The starting design was a 74-residue minibinder that laid its fourth strand along a strand of the target, an archaeal hydroxyacylglutathione hydrolase. All structures and binding effects described here were predicted by computation, not measured in the laboratory.

Target sequence: MPTNKLSENVFQIYFKKFGSCVYVIKIGKDNILIDTSSEENGQELLDGLEKLKINPRDVHIILLTHRHYDHIGNIYLFPNAKVYDESNINELALIMIRTIKVPGHTKDSLAFLYKDILFSGDTLFHNGIGRTDLRESIPEKMADSVNKLKHLDYSFLAPGHI

Starting binder sequence: QERIPVRLRLPGDPPYDLTGEVWPDPDRPGIYLARLIEDYPDGSLLHFAVRVPEADARDPAAIAARLRERIARQ

Predicted starting complex, target first:
Amino acid sequence: MPTNKLSENVFQIYFKKFGSCVYVIKIGKDNILIDTSSEENGQELLDGLEKLKINPRDVHIILLTHRHYDHIGNIYLFPNAKVYDESNINELALIMIRTIKVPGHTKDSLAFLYKDILFSGDTLFHNGIGRTDLRESIPEKMADSVNKLKHLDYSFLAPGHI
Amino acid sequence: QERIPVRLRLPGDPPYDLTGEVWPDPDRPGIYLARLIEDYPDGSLLHFAVRVPEADARDPAAIAARLRERIARQ
Repeated sequence: MPTNKLSENVFQIYFKKFGSCVYVIKIGKDNILIDTSSEENGQELLDGLEKLKINPRDVHIILLTHRHYDHIGNIYLFPNAKVYDESNINELALIMIRTIKVPGHTKDSLAFLYKDILFSGDTLFHNGIGRTDLRESIPEKMADSVNKLKHLDYSFLAPGHI
Repeated sequence: QERIPVRLRLPGDPPYDLTGEVWPDPDRPGIYLARLIEDYPDGSLLHFAVRVPEADARDPAAIAARLRERIARQ
């Protein structure tokens, strides 16, 4: 399982098999995950976290970009984590995280901005935008959502798939 | 359960103008959780949170000081 260091405290874990990237933000003693990939990537995810010296029991926050199966597949590995999505994001008890509602790919899609890194889920990729032809998509809102993301001040895009 | 409203500013460029609420932390007796946000015109939210002892729960300056300490540790 390859890992990339995006900044001093932000890491990308990506997988051989299909599934979202998982991003790790280390803020003080907090270990925050953004998405959890597909269930079949669970062992690679655990291996990546071990290389970062992170025990799964010390992950206390999971931020979901949306609830497609390839983003939520390993939530169960983190017994002490509180899981946030669009429905409860106003309850987030974390510091210096910006949350942006980005309906389009799904009605409940979120993006997150931490410092200069934009975690765009499946809304914006390096070379395009996400699909809006799925059952739960709202294609008429996607252009505004993409435009919101492009106007944010970020240096690095961290999409749900690379 | 009582929610104590709070408004405070933090240093920044531009300064942060935060609003939120303070509650008892259900997992930590005698500790309150402060959750604050800054709203943006595009509807996005910037989140801040800190835990304070009960004695500080109604003291915006004490809450702000603890927030500044947490931010400085990043």

Binder residues L45, H47, F48 and A49 formed backbone hydrogen bonds with the target segment from L94 to T99. On one side of this pairing, the binder's helix met target I95 and M96. On the other, its third strand and the following loop reached target E91, A93 and R98. Each round introduced substitutions into the reference, the best binder up to that point.

Round 1 tested D42Y. The loop aspartate had formed a salt bridge with target R98 and touched target K148. The predicted effect on binding was strongly unfavorable. The variant could not be placed reliably on the target, probably because a bulky neutral ring had replaced a charge suited to two basic neighbors.

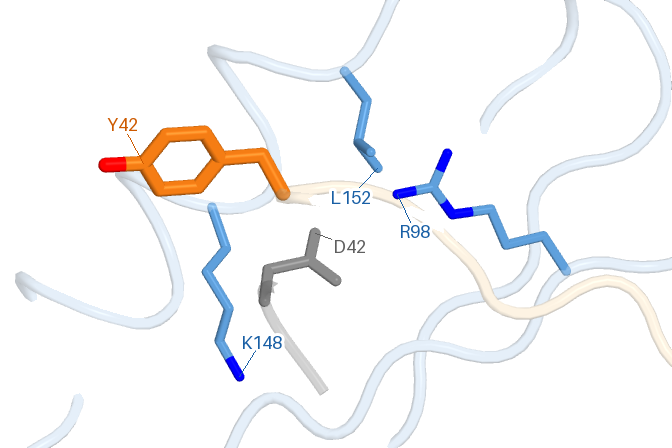
D42Y overlaid on the reference pose near target R98, K148 and L152, with the old side chain gray, the new one orange and target residues blue. In every panel, a dashed line is a polar contact in that particular model; the discussion ignores those that don't recur across predictions.

Round 2 made Y16M in the second strand, where the tyrosine had rested against target M96. Following this substitution, the binder was expected to bind much less tightly. No dependable pose emerged, suggesting that a flexible chain could not replace the ring in covering M96 or supporting the binder's sheet.

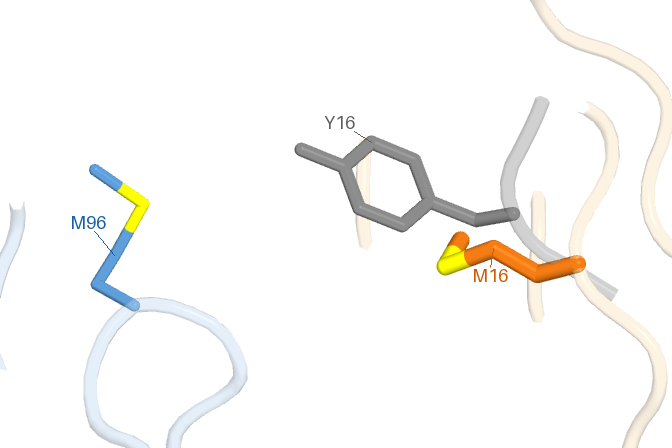
Y16M beside target M96.

Round 3 examined R35Y/Y40L/R70K. In the third strand, R35 had hydrogen-bonded to the backbone of target E91 and touched target A93, while Y40 lay against target R98. In the helix, R70 had paired with target D30 and contacted target I95. The set hurt predicted binding severely. The binding mode became uncertain, and no single substitution could be blamed.

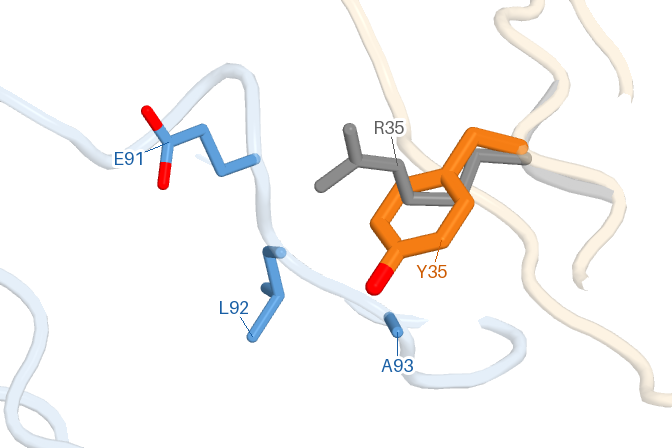
R35Y overlaid on the reference pose near target E91, L92 and A93.

Round 4 introduced S44T at the start of the pairing strand. The serine had hydrogen-bonded to target R98 and touched target I100. The computed effect was highly unfavorable, and no trustworthy complex was obtained. Since threonine retains a hydroxyl, its extra methyl group may have been the obstacle.

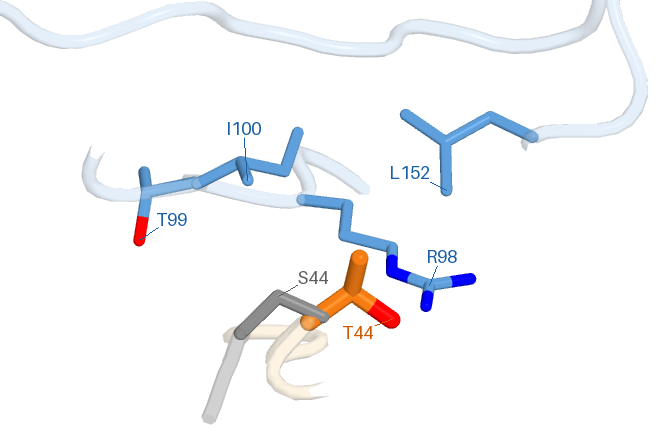
S44T overlaid on the reference pose near target R98, T99, I100 and L152.

Round 5 combined L45I/L46I/V50A, all in the pairing strand. L45 had bonded through its backbone to target T99, L46 had lain across target M96, I97 and R98, and V50 had no steady partner. The variant was predicted to bind far more weakly. Its placement was unresolved, though altered branching at the interface or lost bulk within the binder could have contributed.

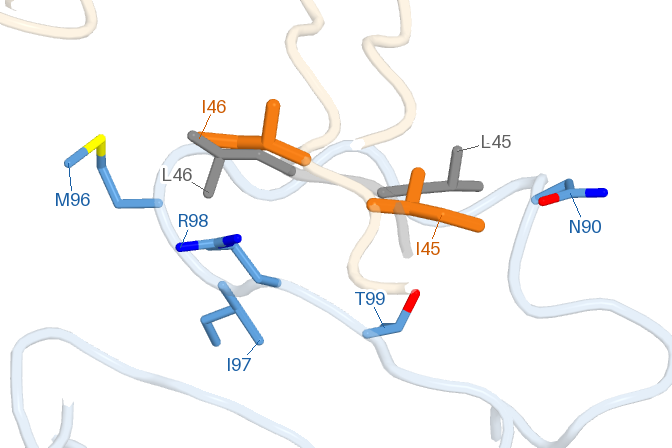
L45I and L46I with target N90 and M96 through T99.

Round 6 concerned Y16L/F48Y/L67F. Y16 had contacted target M96, F48 had covered target I95 and M96 while bonding to the backbone of target L94, and L67 in the helix had grazed target I95. Together the substitutions greatly harmed modelled binding. No credible pose remained, perhaps because the same hydrophobic patch had been reshaped from several sides.

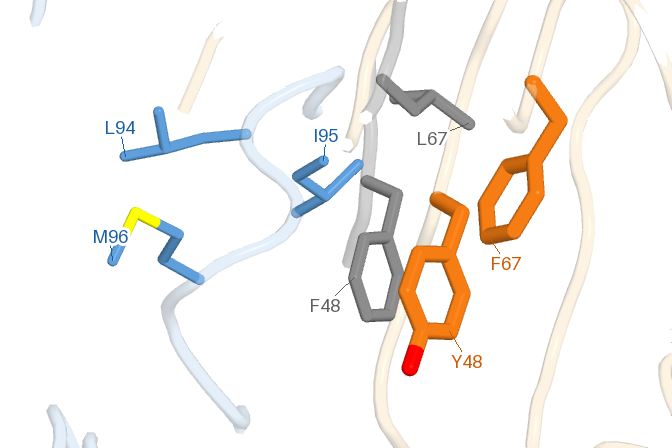
F48Y and L67F with target L94, I95 and M96.

Round 7 tested L33V in the third strand, where the leucine had leaned on target A93. The predicted effect was markedly unfavorable. The variant found no settled position. Valine may have been too short to reach the alanine, although so small a contact hardly explained the size of the loss.

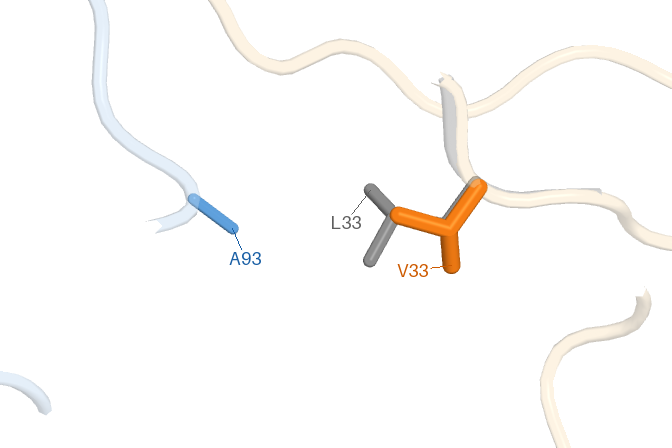
L33V overlaid on the reference pose near target A93.

Round 8 made R70Y, replacing the arginine that had bridged to target D30 and touched target I95. This binder was expected to bind less tightly. Tyrosine kept the I95 contact without the salt bridge, while binder Y16 lost target M96 and binder Q74 lost target I27. The rigid ring may have changed how the helix was seated.

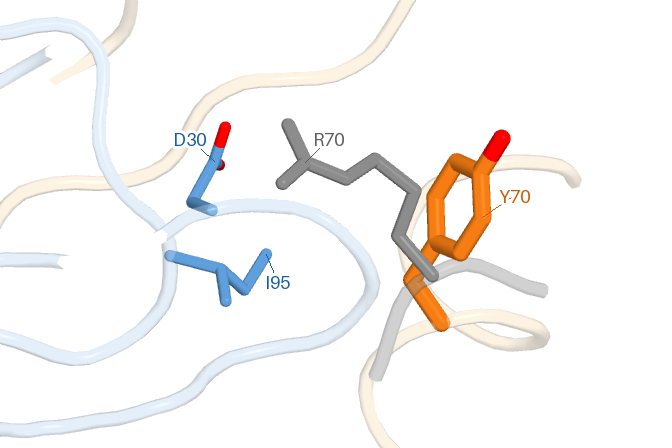
R70Y with target D30 and I95.

Round 9 turned to S44N, at the serine adjoining target R98 and I100. It hurt predicted binding badly and left the pose undetermined. Both threonine and asparagine can form hydrogen bonds, but both are larger than serine, which pointed to limited room here.

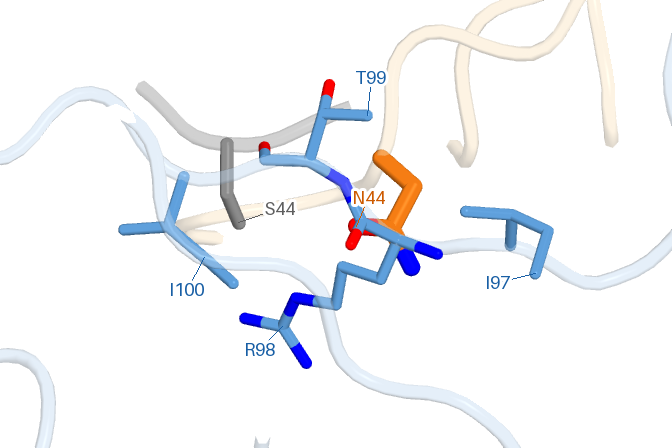
S44N overlaid on the reference pose near target I97 through I100.

Round 10 introduced Q74L at the binder's C terminus, where the glutamine had touched target I27. The computed effect was favorable, and the variant became the reference. Leucine contacted target I95 and M96 instead, probably extending the nonpolar cover already supplied by binder I71.

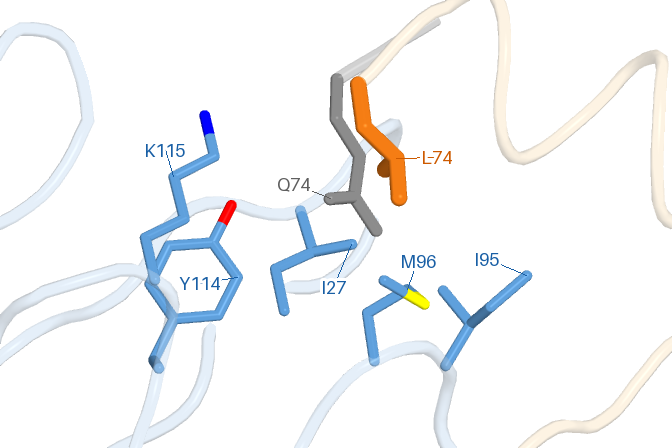
Q74L with target I27, I95, M96, Y114 and K115.

Round 11 combined P11A/D39E/L45I. Neither P11, in a loop, nor D39, in the third strand, had a lasting target contact, whereas L45 had bonded to the backbone of target T99. Tighter binding was predicted, and all three substitutions were carried forward. I45 preserved the backbone bond and binder S44 gained packing against target R98, but these modest changes did not identify the cause. The result did show that L45I, also present in round 5, could be tolerated.

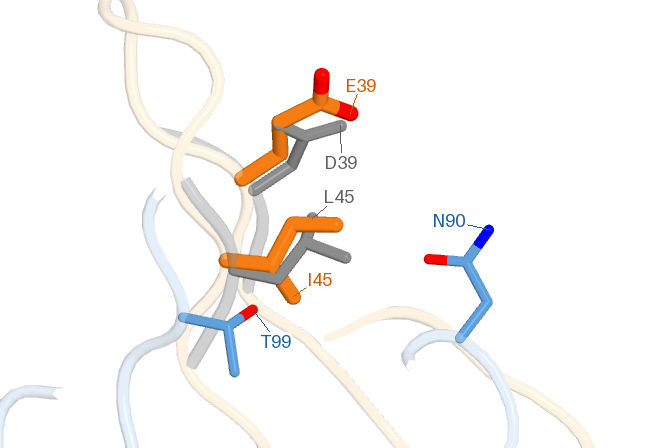
L45I and D39E with target N90 and T99.

Round 12 examined L33D/R35D/Y40F. In the reference, L33 had only brushed target A93, R35 had lain against target E91, and Y40 against target R98. The combination sharply impaired modelled binding. D33 had no steady partner, D35 hydrogen-bonded to target N90, and F40 stayed on R98. The binder shifted, gaining contacts with target I95 and L152, while its Y16 and L46 left target M96 and its D42 left target K148. Repulsion between the new aspartates and target E91 was a plausible but untested cause.

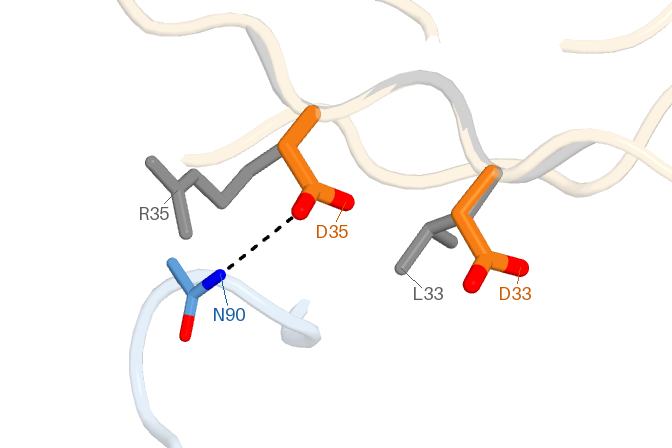
R35D and L33D near target N90, with the earlier binder overlaid on the variant's pose.

Round 13 tested E38H/L46M. E38, in the third strand, had made no persistent target contact, while L46 had spanned target M96, I97 and R98. The predicted effect was favorable, and both substitutions entered the reference. M46 kept the same partners, H38 stayed clear of the target, and binder H47 gained a contact with target I89. Flexible methionine may have let the strands fit more closely, though its contribution was not isolated.

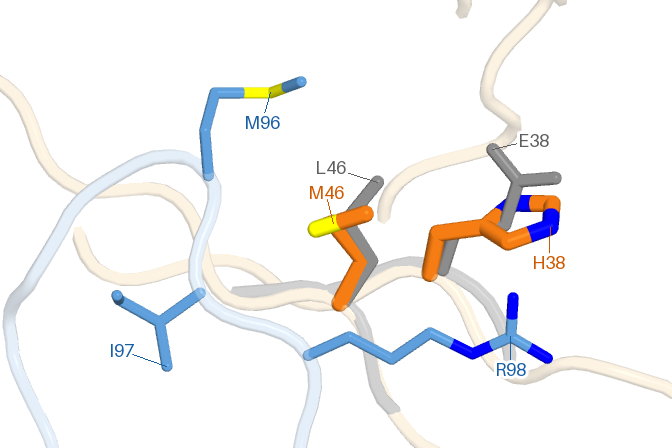
L46M and E38H with target M96, I97 and R98.

Round 14 made I45A/M46F. I45 had supplied the backbone bond to target T99, and M46 had covered target M96 through R98. The binder was then expected to bind far less tightly, and it could not be positioned with any certainty. Alanine favors strands less than isoleucine does, and phenylalanine may have crowded the interface. Either could have disrupted the pairing.

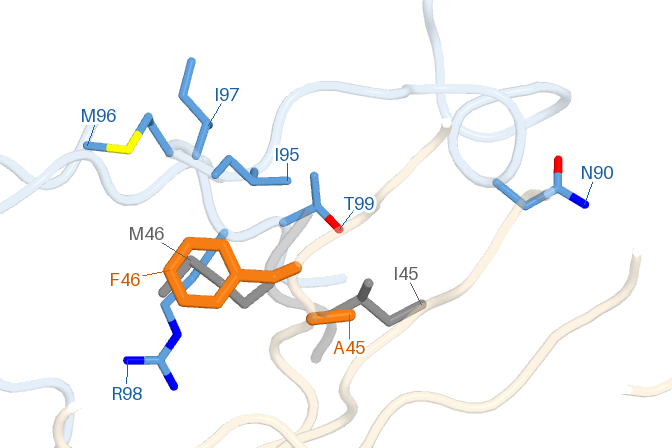
M46F and I45A with target N90 and I95 through T99.

Round 15 considered L74F, at the leucine lying against target I95 and M96. It damaged predicted binding substantially. Phenylalanine retained both partners and also reached target I27, Y114 and K115, so lost contacts did not explain the result. The ring may have been too bulky to sit comfortably.

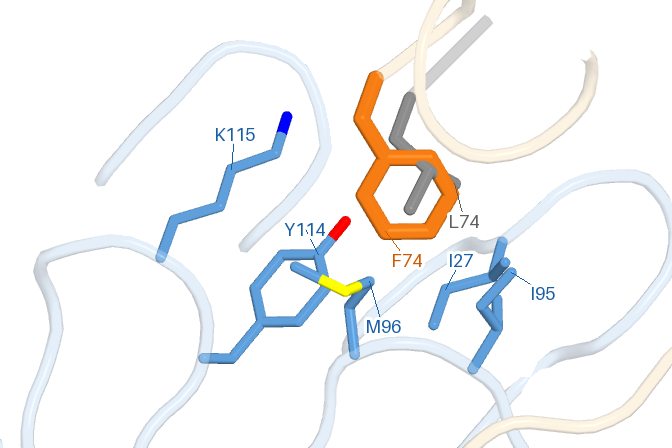
L74F with target I27, I95, M96, Y114 and K115.

Round 16 introduced I71E in the helix, where the isoleucine had covered target I95 and M96. The computed effect was strongly unfavorable. Glutamate touched only M96, and binder A49 lost its backbone bond to target L94. A charge on this nonpolar patch was probably costly to bury and may have loosened the adjacent strand pairing.

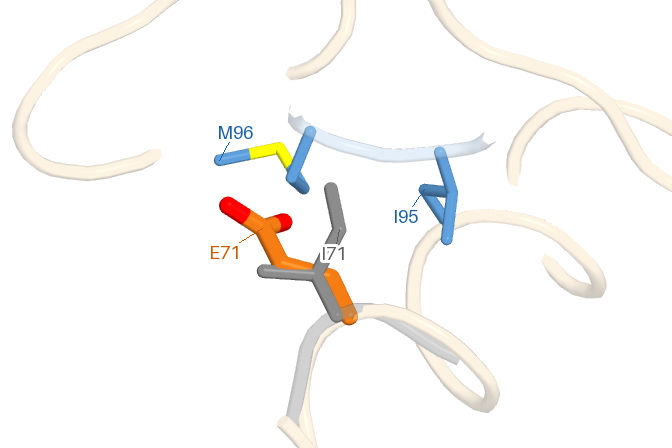
I71E with target I95 and M96.

The best design overall came from round 13 and carried P11A/E38H/D39E/L45I/L46M/Q74L. It was predicted to bind far better than the starting design, with a confidently modelled interface.

Final binder sequence: QERIPVRLRLAGDPPYDLTGEVWPDPDRPGIYLARLIHEYPDGSIMHFAVRVPEADARDPAAIAARLRERIARL

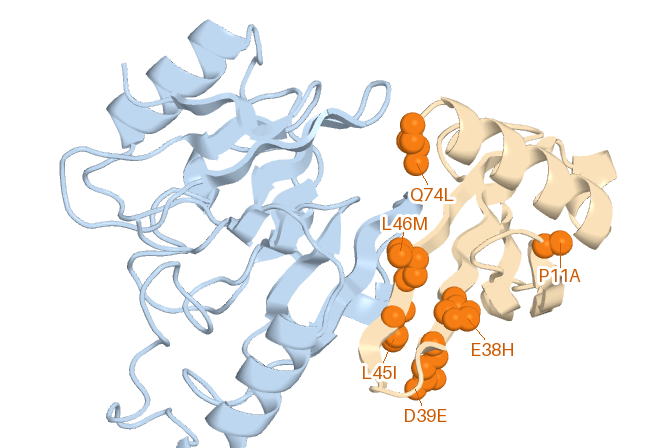
The final complex, with the target pale blue, the binder pale orange and side chains that differ from the start as orange spheres.

For this target, the predictions favored a binder whose residues 45 to 49 paired with the backbone of target L94 to T99, with binder H47 also contacting target I89 and L92. Target I95 and M96 were best covered by binder Y16, M46, F48, I71 and L74, with aliphatic side chains preferred at the last two positions. Around target R98, the favored binder residues were an acidic D42, a small polar S44 and the original aromatic Y40. Binder L33 and R70 were also best retained, although the final model no longer showed the R70 salt bridge to target D30. The predictions argued against losing the ring at binder position 16, enlarging position 44, placing a charge at 71, or putting aromatic rings at 42, 70 or 74. Acids at binder positions 33 and 35 and phenylalanine at 46 were also disfavored, but only on the evidence of combined substitutions.